# Mutating a nanobody against head decoration protein D

The surface covered by this nanobody was mostly loops, together with a few strand residues. It was rich in alanine and threonine, with aspartates, lysines and some larger aliphatic side chains among them. It belonged to the bacteriophage lambda head decoration protein D from Psychrobacter, of which the sequence here may be a single domain.

Target: MLNTPYRDGISLPLMIAAITTITEGELVAVNSTGEAVPATDADAKYLMGRSETTASPEAPASNNTIVITRNRQFLLSNDATNPVTAADIGTTVVLTAKNTVGKFTDGDPAALGVGTLMGVDYSGKAWVEIGGAPVGILGA

Starting nanobody: EVQLVESGGGLVQPGRSLTLSCAASGFTIGRYYTGWYRQAPGKQRELVAAIFLEDIDYADSVKGRFTISRDNAKNSIYLQMNSLRPEDTALYYCAARKNEYYPPYWGQGTQVTVSS

Folding the sequences together gives this model.
């Protein structure tokens, strides 16, 4: 057997990009150099998970990392204009605002995928599974 | 090379309408914090309308008269200006920024003049 170490992949430390702030509980993406940015950042390439910590560009150098959680279902806000419904369970949902998801509009080159819709709760919020292969820009 | 190119400005009578367009190249406008700003002679540049993902914001002075929109397929934003007034006379700029910590990219501006 080859000696190949493993980890569970639920908690992931990431270096934050220069000139960005990530707040605890915010959805986090990576940019083209693998640094963490808020999912709302224009440089967001792949959606990774939820931040468990807060980091900012003004923090000490030792605080330029965050810890994210992935391979979980997260309860996110549902877009008021283009909401997901139970009929959308199993589809990829897209970011429409901070921690907010909605239906993917076919052909939208700016649509950042978040994860798979797994349910809509009693208040209309969306359970979204974020894990496995990261989701990126869907209209690309 | 990031570019923003405004168009659609001109001279109009009070009460008329204009549509401004801003075409972006070198980046995907729908992922940026984008909007319209204006600067009248002798005044500071002010926000007119902004759009970010699905969130839209307007200056109080233009609410109900101006509408910002975005067409991600054309990589463009628009400003529909209705019920124009002489005080809307200004050089109108398109701007886009990655986030609040990055300086915005600016277009060259398009002049809107509202007079009798």
């Amino acid at each position: 057997m080859l000696n190949t170490p493993y980890r569970d992949g639920i908690s992931l430390p990431l270096m934050i990009a220069a000139i960005t702030t990530i707040t605890e509980g915010e959805l986090v993406a990576v940019n083209s150099t693998g640094e963490a940015v808020p999912a709302t950042d224009a440089d967001a390439k792949y959606l990774m998970g939820r931040s468990e910590t807060t980091a900012s560009p003004e923090a000490p150098a030792s605080n330029n990392t965050i810890v994210i959680t992935r391979n979980r279902q997260f309860l996110l806000s549902n877009d008021a204009t283009n909401p997901v419904t139970a009929a959308d369970i199993g589809t990829t949902v897209v970011l429409t605002a901070k921690n907010t998801v909605g239906k993917f509009t076919d052909g939208d080159p700016a649509a950042l995928g978040v994860g798979t819709l797994m349910g809509v709760d009693y208040s209309g919020k969306a359970w979204v599974e974020i894990g496995g292969a990261p989701v990126g820009i869907l209209g690309a | 090379e990031v570019q923003l190119v405004e168009s659609g400005g001109g001279l109009v009578q009070p009460g008329r309408s204009l549509t401004l367009s801003c075409a972006a190249s070198g980046f995907t406008i729908g992922r940026y914090y984008t909007g319209w700003y204006r600067q009248a002679p002798g005044k500071q540049r002010e926000l007119v309308a902004a759009i970010f993902l699905e969130d839209i914001d307007y200056a109080d002075s233009v609410k109900g008269r101006f509408t910002i929109s975005r067409d991600n397929a054309k990589n463009s934003i628009y400003l529909q200006m209705n019920s124009l007034r002489p005080e809307d006379t200004a050089l109108y700029y398109c701007a886009a920024r990655k986030n609040e910590y990055y300086p915005p990219y600016w277009g060259q501006g398009t002049q809107v003049t509202v007079s009798s």

Structures and outcomes alike were computed by a predictive model, not measured in an assay. Each step mutated the incumbent, the best design up to that point, and was compared with it. Numbering runs sequentially along each chain and follows no antibody scheme.

## Step 1: R31G

Binder R31, in CDR1, became glycine. The starting design had no reliable placement on the target, so the arginine had no assignable partners. The mutant was predicted to bind more weakly and was dropped. Its placement was also uncertain, leaving no contacts to explain the loss.

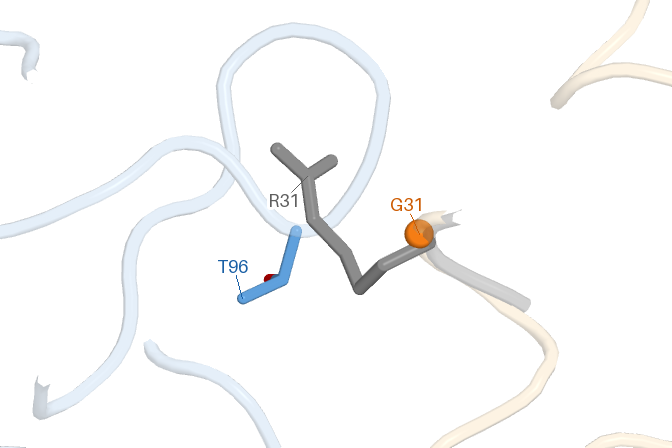
R31G near target T96, with the old binder laid onto the new pose, the old side chain gray, the new residue orange and the target blue. The close-ups each come from a single predicted structure, whose polar contacts are dashed; a bond that most other predictions lack is treated as absent in the text.

## Step 2: Y101T

In CDR3, binder Y101, whose contacts were likewise undefined, became threonine. Predicted binding was about the same, and the starting design stayed. T101 hydrogen-bonded to the backbone of target I19, a contact that brought no evident advantage.

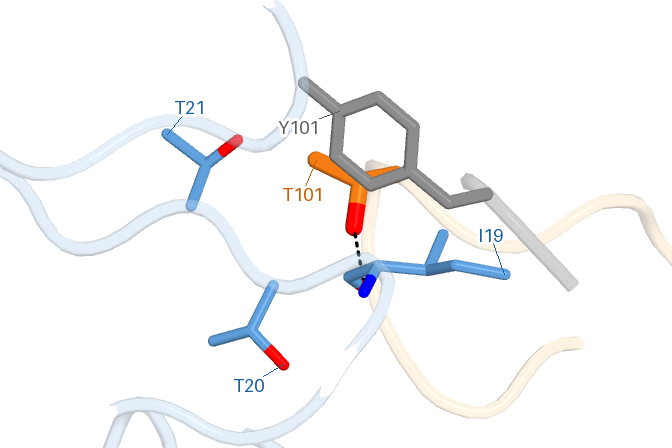
Y101T beside target I19, T20 and T21.

## Step 3: R31V

Binder R31, still without defined partners, was changed to valine. This design underperformed in silico and was set aside. It had no dependable pose either. Since glycine and valine both fell short, arginine's length or charge may have mattered.

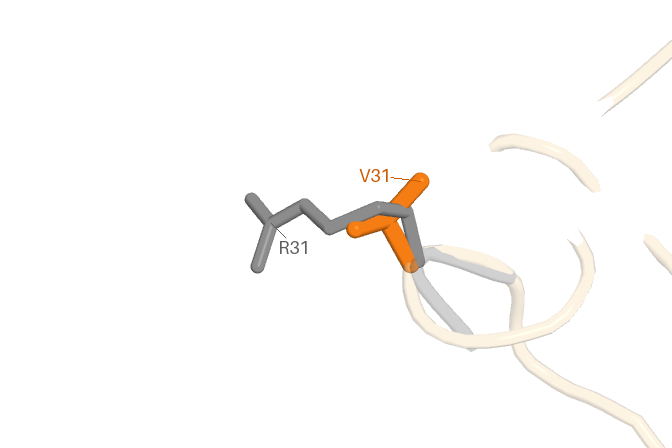
R31V with the old binder laid onto the new pose and no target residue near enough to draw.

## Step 4: E54R

This mutation reversed the charge of binder E54, a CDR2 residue with no reliably modelled contacts. The result was a better predicted binder and became the incumbent.

The nanobody now had a defined pose. R54 formed salt bridges with target D79 and D108 and a hydrogen bond to the backbone of target K103. It also lay against target T96, a strand residue, and their main chains hydrogen-bonded. The aspartates would probably have repelled glutamate, whereas arginine offered a complementary charge on a long side chain.

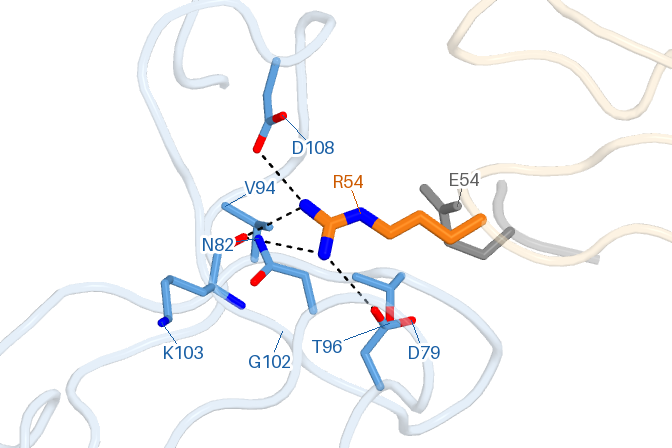
E54R among target residues including D79, T96, K103 and D108.

## Step 5: Y101D

Binder Y101, which now rested against target T20 and T21, became aspartate. The mutant performed about as well in silico, and tyrosine was retained. D101 touched target T21 and hydrogen-bonded to its backbone. Binder R31 traded its backbone bond with target A44 for one with A39 and reached target L112, while binder N99 lost its bond to target T20. With threonine also tolerated earlier, position 101 seemed not to depend on a ring.

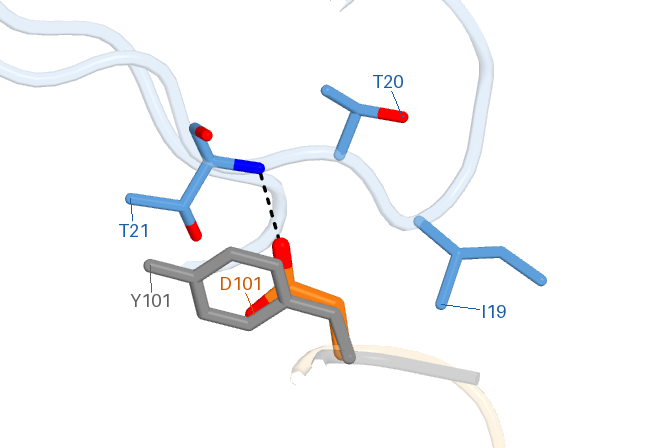
Y101D beside target I19, T20 and T21.

## Step 6: R54Q

Glutamine replaced binder R54, which had paired with target D79 and D108 and contacted T96 and K103. The design was predicted to bind more weakly, so arginine stayed. The pose became uncertain again. Glutamine is polar but shorter and neutral, which suggested that hydrogen bonding alone could not replace arginine's charge and reach.

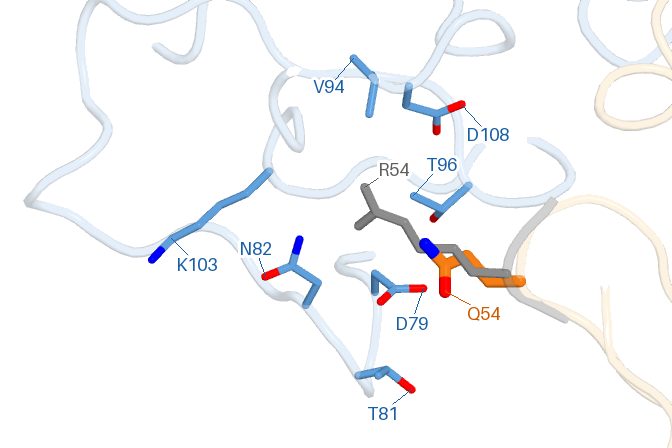
R54Q with nearby target residues including D79, T96, K103 and D108.

## Step 7: F52H

Binder F52, a CDR2 residue lying against target T40, became histidine. This mutant outperformed the incumbent in silico and took its place.

H52 kept the contact with target T40 and added a hydrogen bond to its backbone. Binder R31 moved from target A44 to A39 and L112, binder N99 switched from target T20 to the backbone of I19, and binder R54 lost its salt bridge to target D108. A compact polar ring plausibly suited the accessible backbone of this loop. The same R31 shift had brought no gain in step 5, so it was unlikely to be the whole explanation.

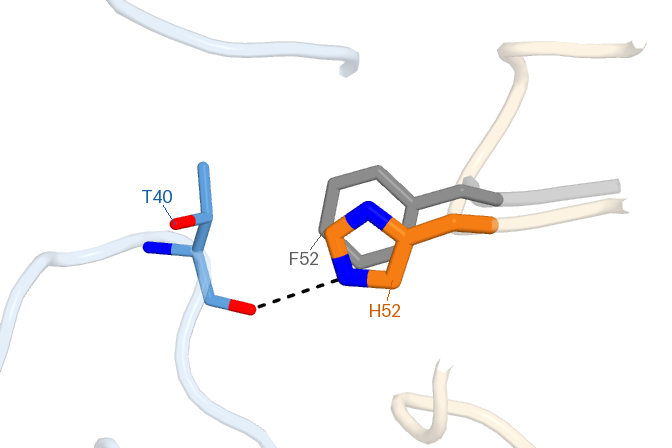
F52H beside target T40.

## Step 8: Y33F and Y102S

Binder Y33 in CDR1, which only grazed target T40, became phenylalanine, and binder Y102 in CDR3, which leaned on target I19, became serine. The double mutant was predicted to bind more tightly, and both mutations were carried forward.

F33 settled against target T40, while S102 kept only a marginal contact with target I19. Removing the hydroxyl at 33 may have let the ring sit closer, or CDR3 may have benefited from less bulk. Neither mutation was tested alone, so the credit could not be divided.

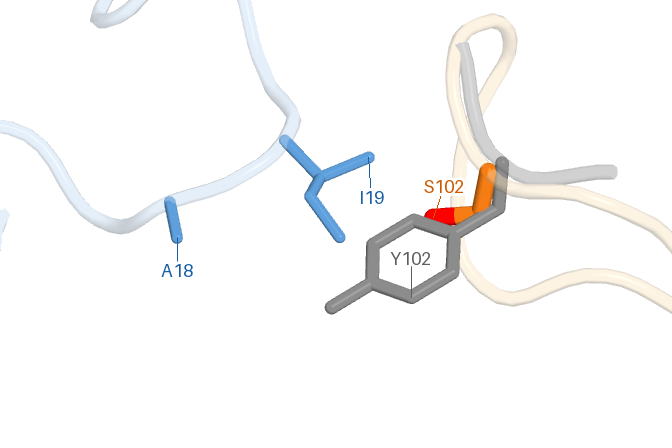
Y102S beside target A18 and I19.

## Step 9: F33Q and R54T

Glutamine replaced binder F33, against target T40, and threonine replaced binder R54, which engaged target D79, T96 and K103. The pair made a poorer predicted binder and was discarded.

Q33 found no lasting partner. T54 still held target T96, with an added bond to its backbone, but it lost target K103 and offered target D79 a hydrogen bond in place of the salt bridge. Binder N99 also let go of target I19. Lost ring packing, lost charge or both could have been responsible.

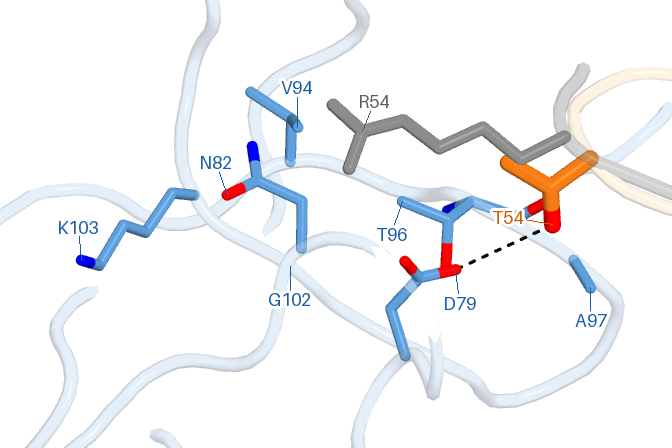
R54T among target residues including D79, T96 and K103.

## Step 10: H52F

Binder H52, which touched target T40 and bonded to its backbone, reverted to phenylalanine. The revertant underperformed in silico, and histidine stayed.

F52 met target T40 without the hydrogen bond. Binder R31 left target A39, A110 and L112 for the backbones of A42 and A44, and binder K98 gained contact with target D41. The result agreed with step 7, suggesting that the preference for the smaller polar ring had survived the changes at 33 and 102.

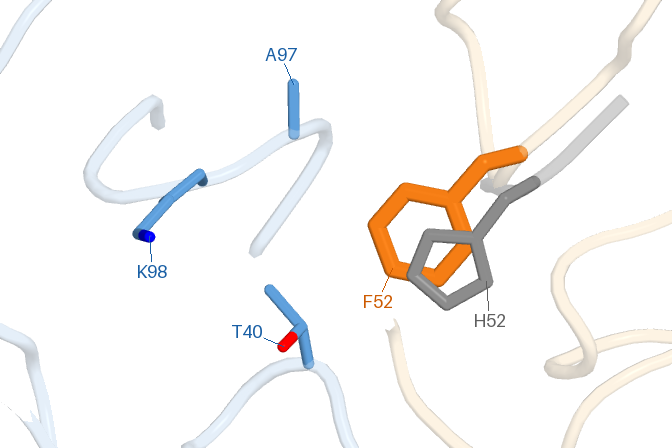
H52F with target T40, A97 and K98.

## Step 11: H52P

Proline was put in place of binder H52, the ring bonded to target T40. The mutant was predicted to bind far more weakly and was rejected.

P52 made no persistent target contact. Binder R31 exchanged target A39, A110 and L112 for A44, while binder L53 moved against target T40 and binder N99 against target P38. Proline removed histidine's packing and hydrogen bond together, and its constrained backbone may also have distorted CDR2.

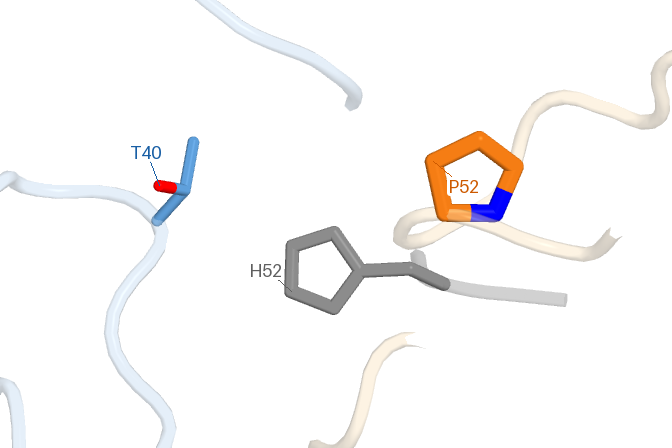
H52P near target T40.

## Step 12: H52D

Binder H52, still seated on target T40, became aspartate. This was a much poorer predicted binder, and the incumbent stood.

D52 lost target T40 and merely brushed target T96. Binder R31 lost target L112, and binder N99 its bond to target I19. A short carboxylate probably could not cover the surface the ring had, and its charge may have been unwelcome at a site with several aspartates.

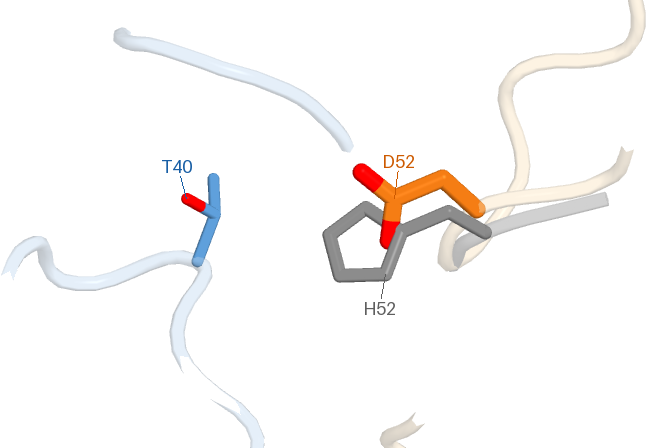
H52D near target T40.

## Step 13: R54A and S102N

Binder R54, the partner of target D79, T96 and K103, became alanine, while binder S102, at the edge of target I19, became asparagine. The combination underperformed in silico, and neither mutation was kept.

A54 preserved the packing and main-chain bond with target T96 but lost target D79 and K103. N102 remained peripheral, and binder N99 lost its bond to target I19. Removal of the arginine was the likelier cause, given step 6, although this step did not isolate it.

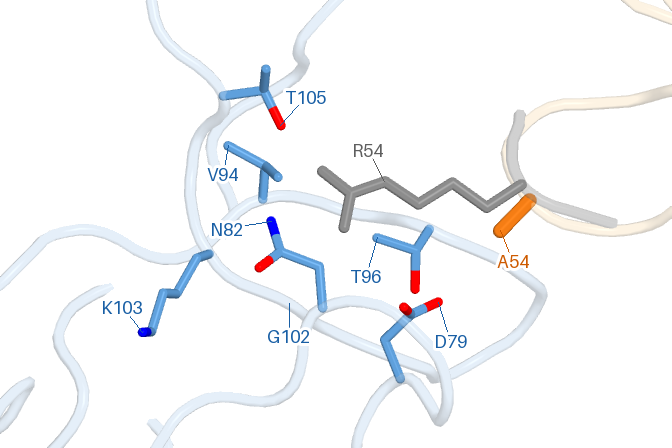
R54A among target residues including D79, T96 and K103.

## Step 14: Y32F

Binder Y32, a CDR1 residue resting on target A42, became phenylalanine. Predicted binding hardly changed, so tyrosine remained. F32 made the same contact, implying that the hydroxyl contributed little.

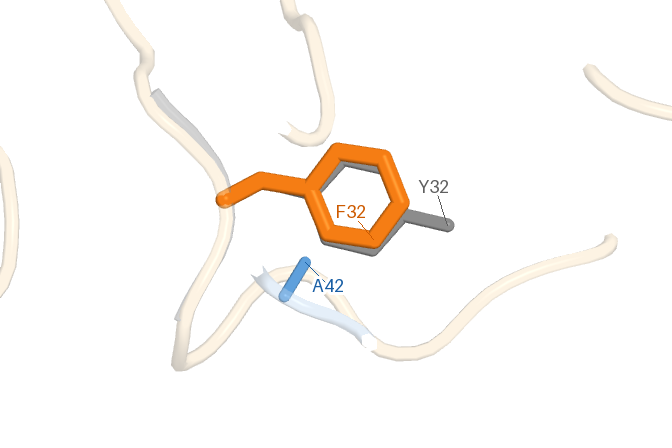
Y32F beside target A42.

## Step 15: H52Y

Tyrosine replaced binder H52 at its contact with target T40. The design was predicted to bind more weakly and was not kept.

Y52 preserved both the packing and the backbone hydrogen bond at target T40, and also reached target A97, so that bond alone could not explain histidine's advantage. As with phenylalanine, binder R31 moved from target A39, A110 and L112 to the backbones of A42 and A44. Binder N99 came to rest on target D41. The larger ring may have changed how the neighboring loops were seated.

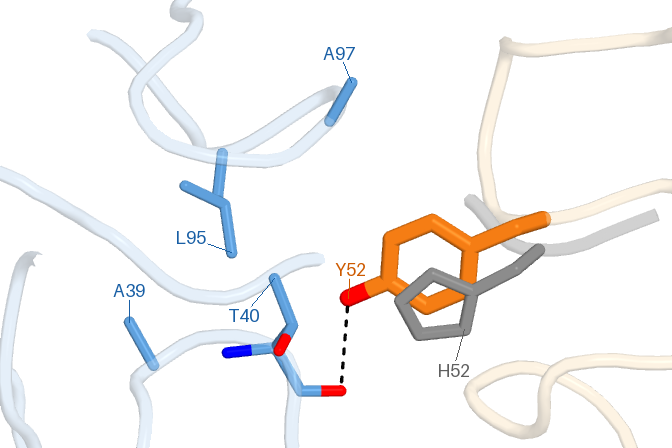
H52Y with target A39, T40, L95 and A97.

## Step 16: H52L

Binder H52, packed and hydrogen-bonded at target T40, became leucine. A poorer predicted binder resulted, and histidine was retained. L52 touched target T40, but its side chain could not hydrogen-bond, and binder N99 lost its bond to target I19. Binder R31 kept its contacts, so the missing polar interactions were the likelier cause here.

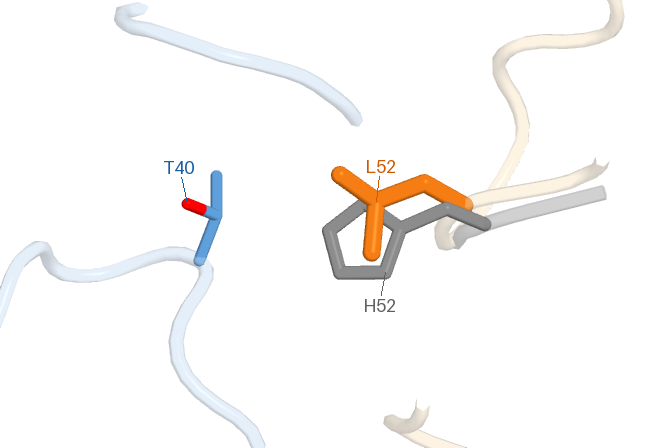
H52L beside target T40.

## The final design: Y33F, F52H, E54R and Y102S

The best design was the incumbent from step 8. It was a far better predicted binder than the start, and its interface was modelled with confidence.

Final nanobody: EVQLVESGGGLVQPGRSLTLSCAASGFTIGRYFTGWYRQAPGKQRELVAAIHLRDIDYADSVKGRFTISRDNAKNSIYLQMNSLRPEDTALYYCAARKNEYSPPYWGQGTQVTVSS

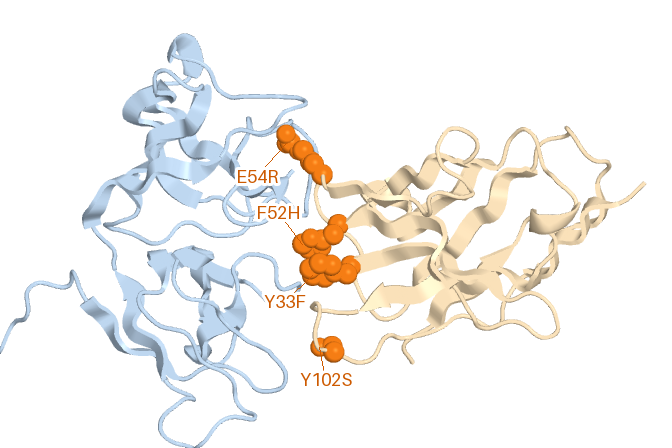
The whole final complex, with the target pale blue, the binder pale orange and the side chains that differ from the start as orange spheres.

## What this target wants from a binder

The clearest predicted preferences lay in CDR2. At binder position 54 they favored arginine, which could pair with target D79 and reach the backbone of target K103 while its main chain bonded to target T96. At position 52 they favored histidine, a compact ring able both to cover target T40 and to bond to its backbone. Between them, binder L53, never mutated, lay against target L95 and T96.

In CDR1, binder R31 bonded to the backbones of target A39 and D41 and touched target A42, A110 and L112, though its replacements were tried only in the starting design. Either tyrosine or phenylalanine served at 32, against target A42. Phenylalanine at 33, against target T40, was favored jointly with serine at 102.

In CDR3, binder K98 made a main-chain bond with target A42 and a salt bridge with target D43, and binder N99 hydrogen-bonded to target I19 and D41. Neither was tested by mutation. Position 101 tolerated smaller polar residues.

The predictions argued against glycine or valine at 31, against glutamate or glutamine at 54, and against both double mutants that removed R54. At 52 they disfavored larger aromatic rings and leucine, and most strongly proline and aspartate.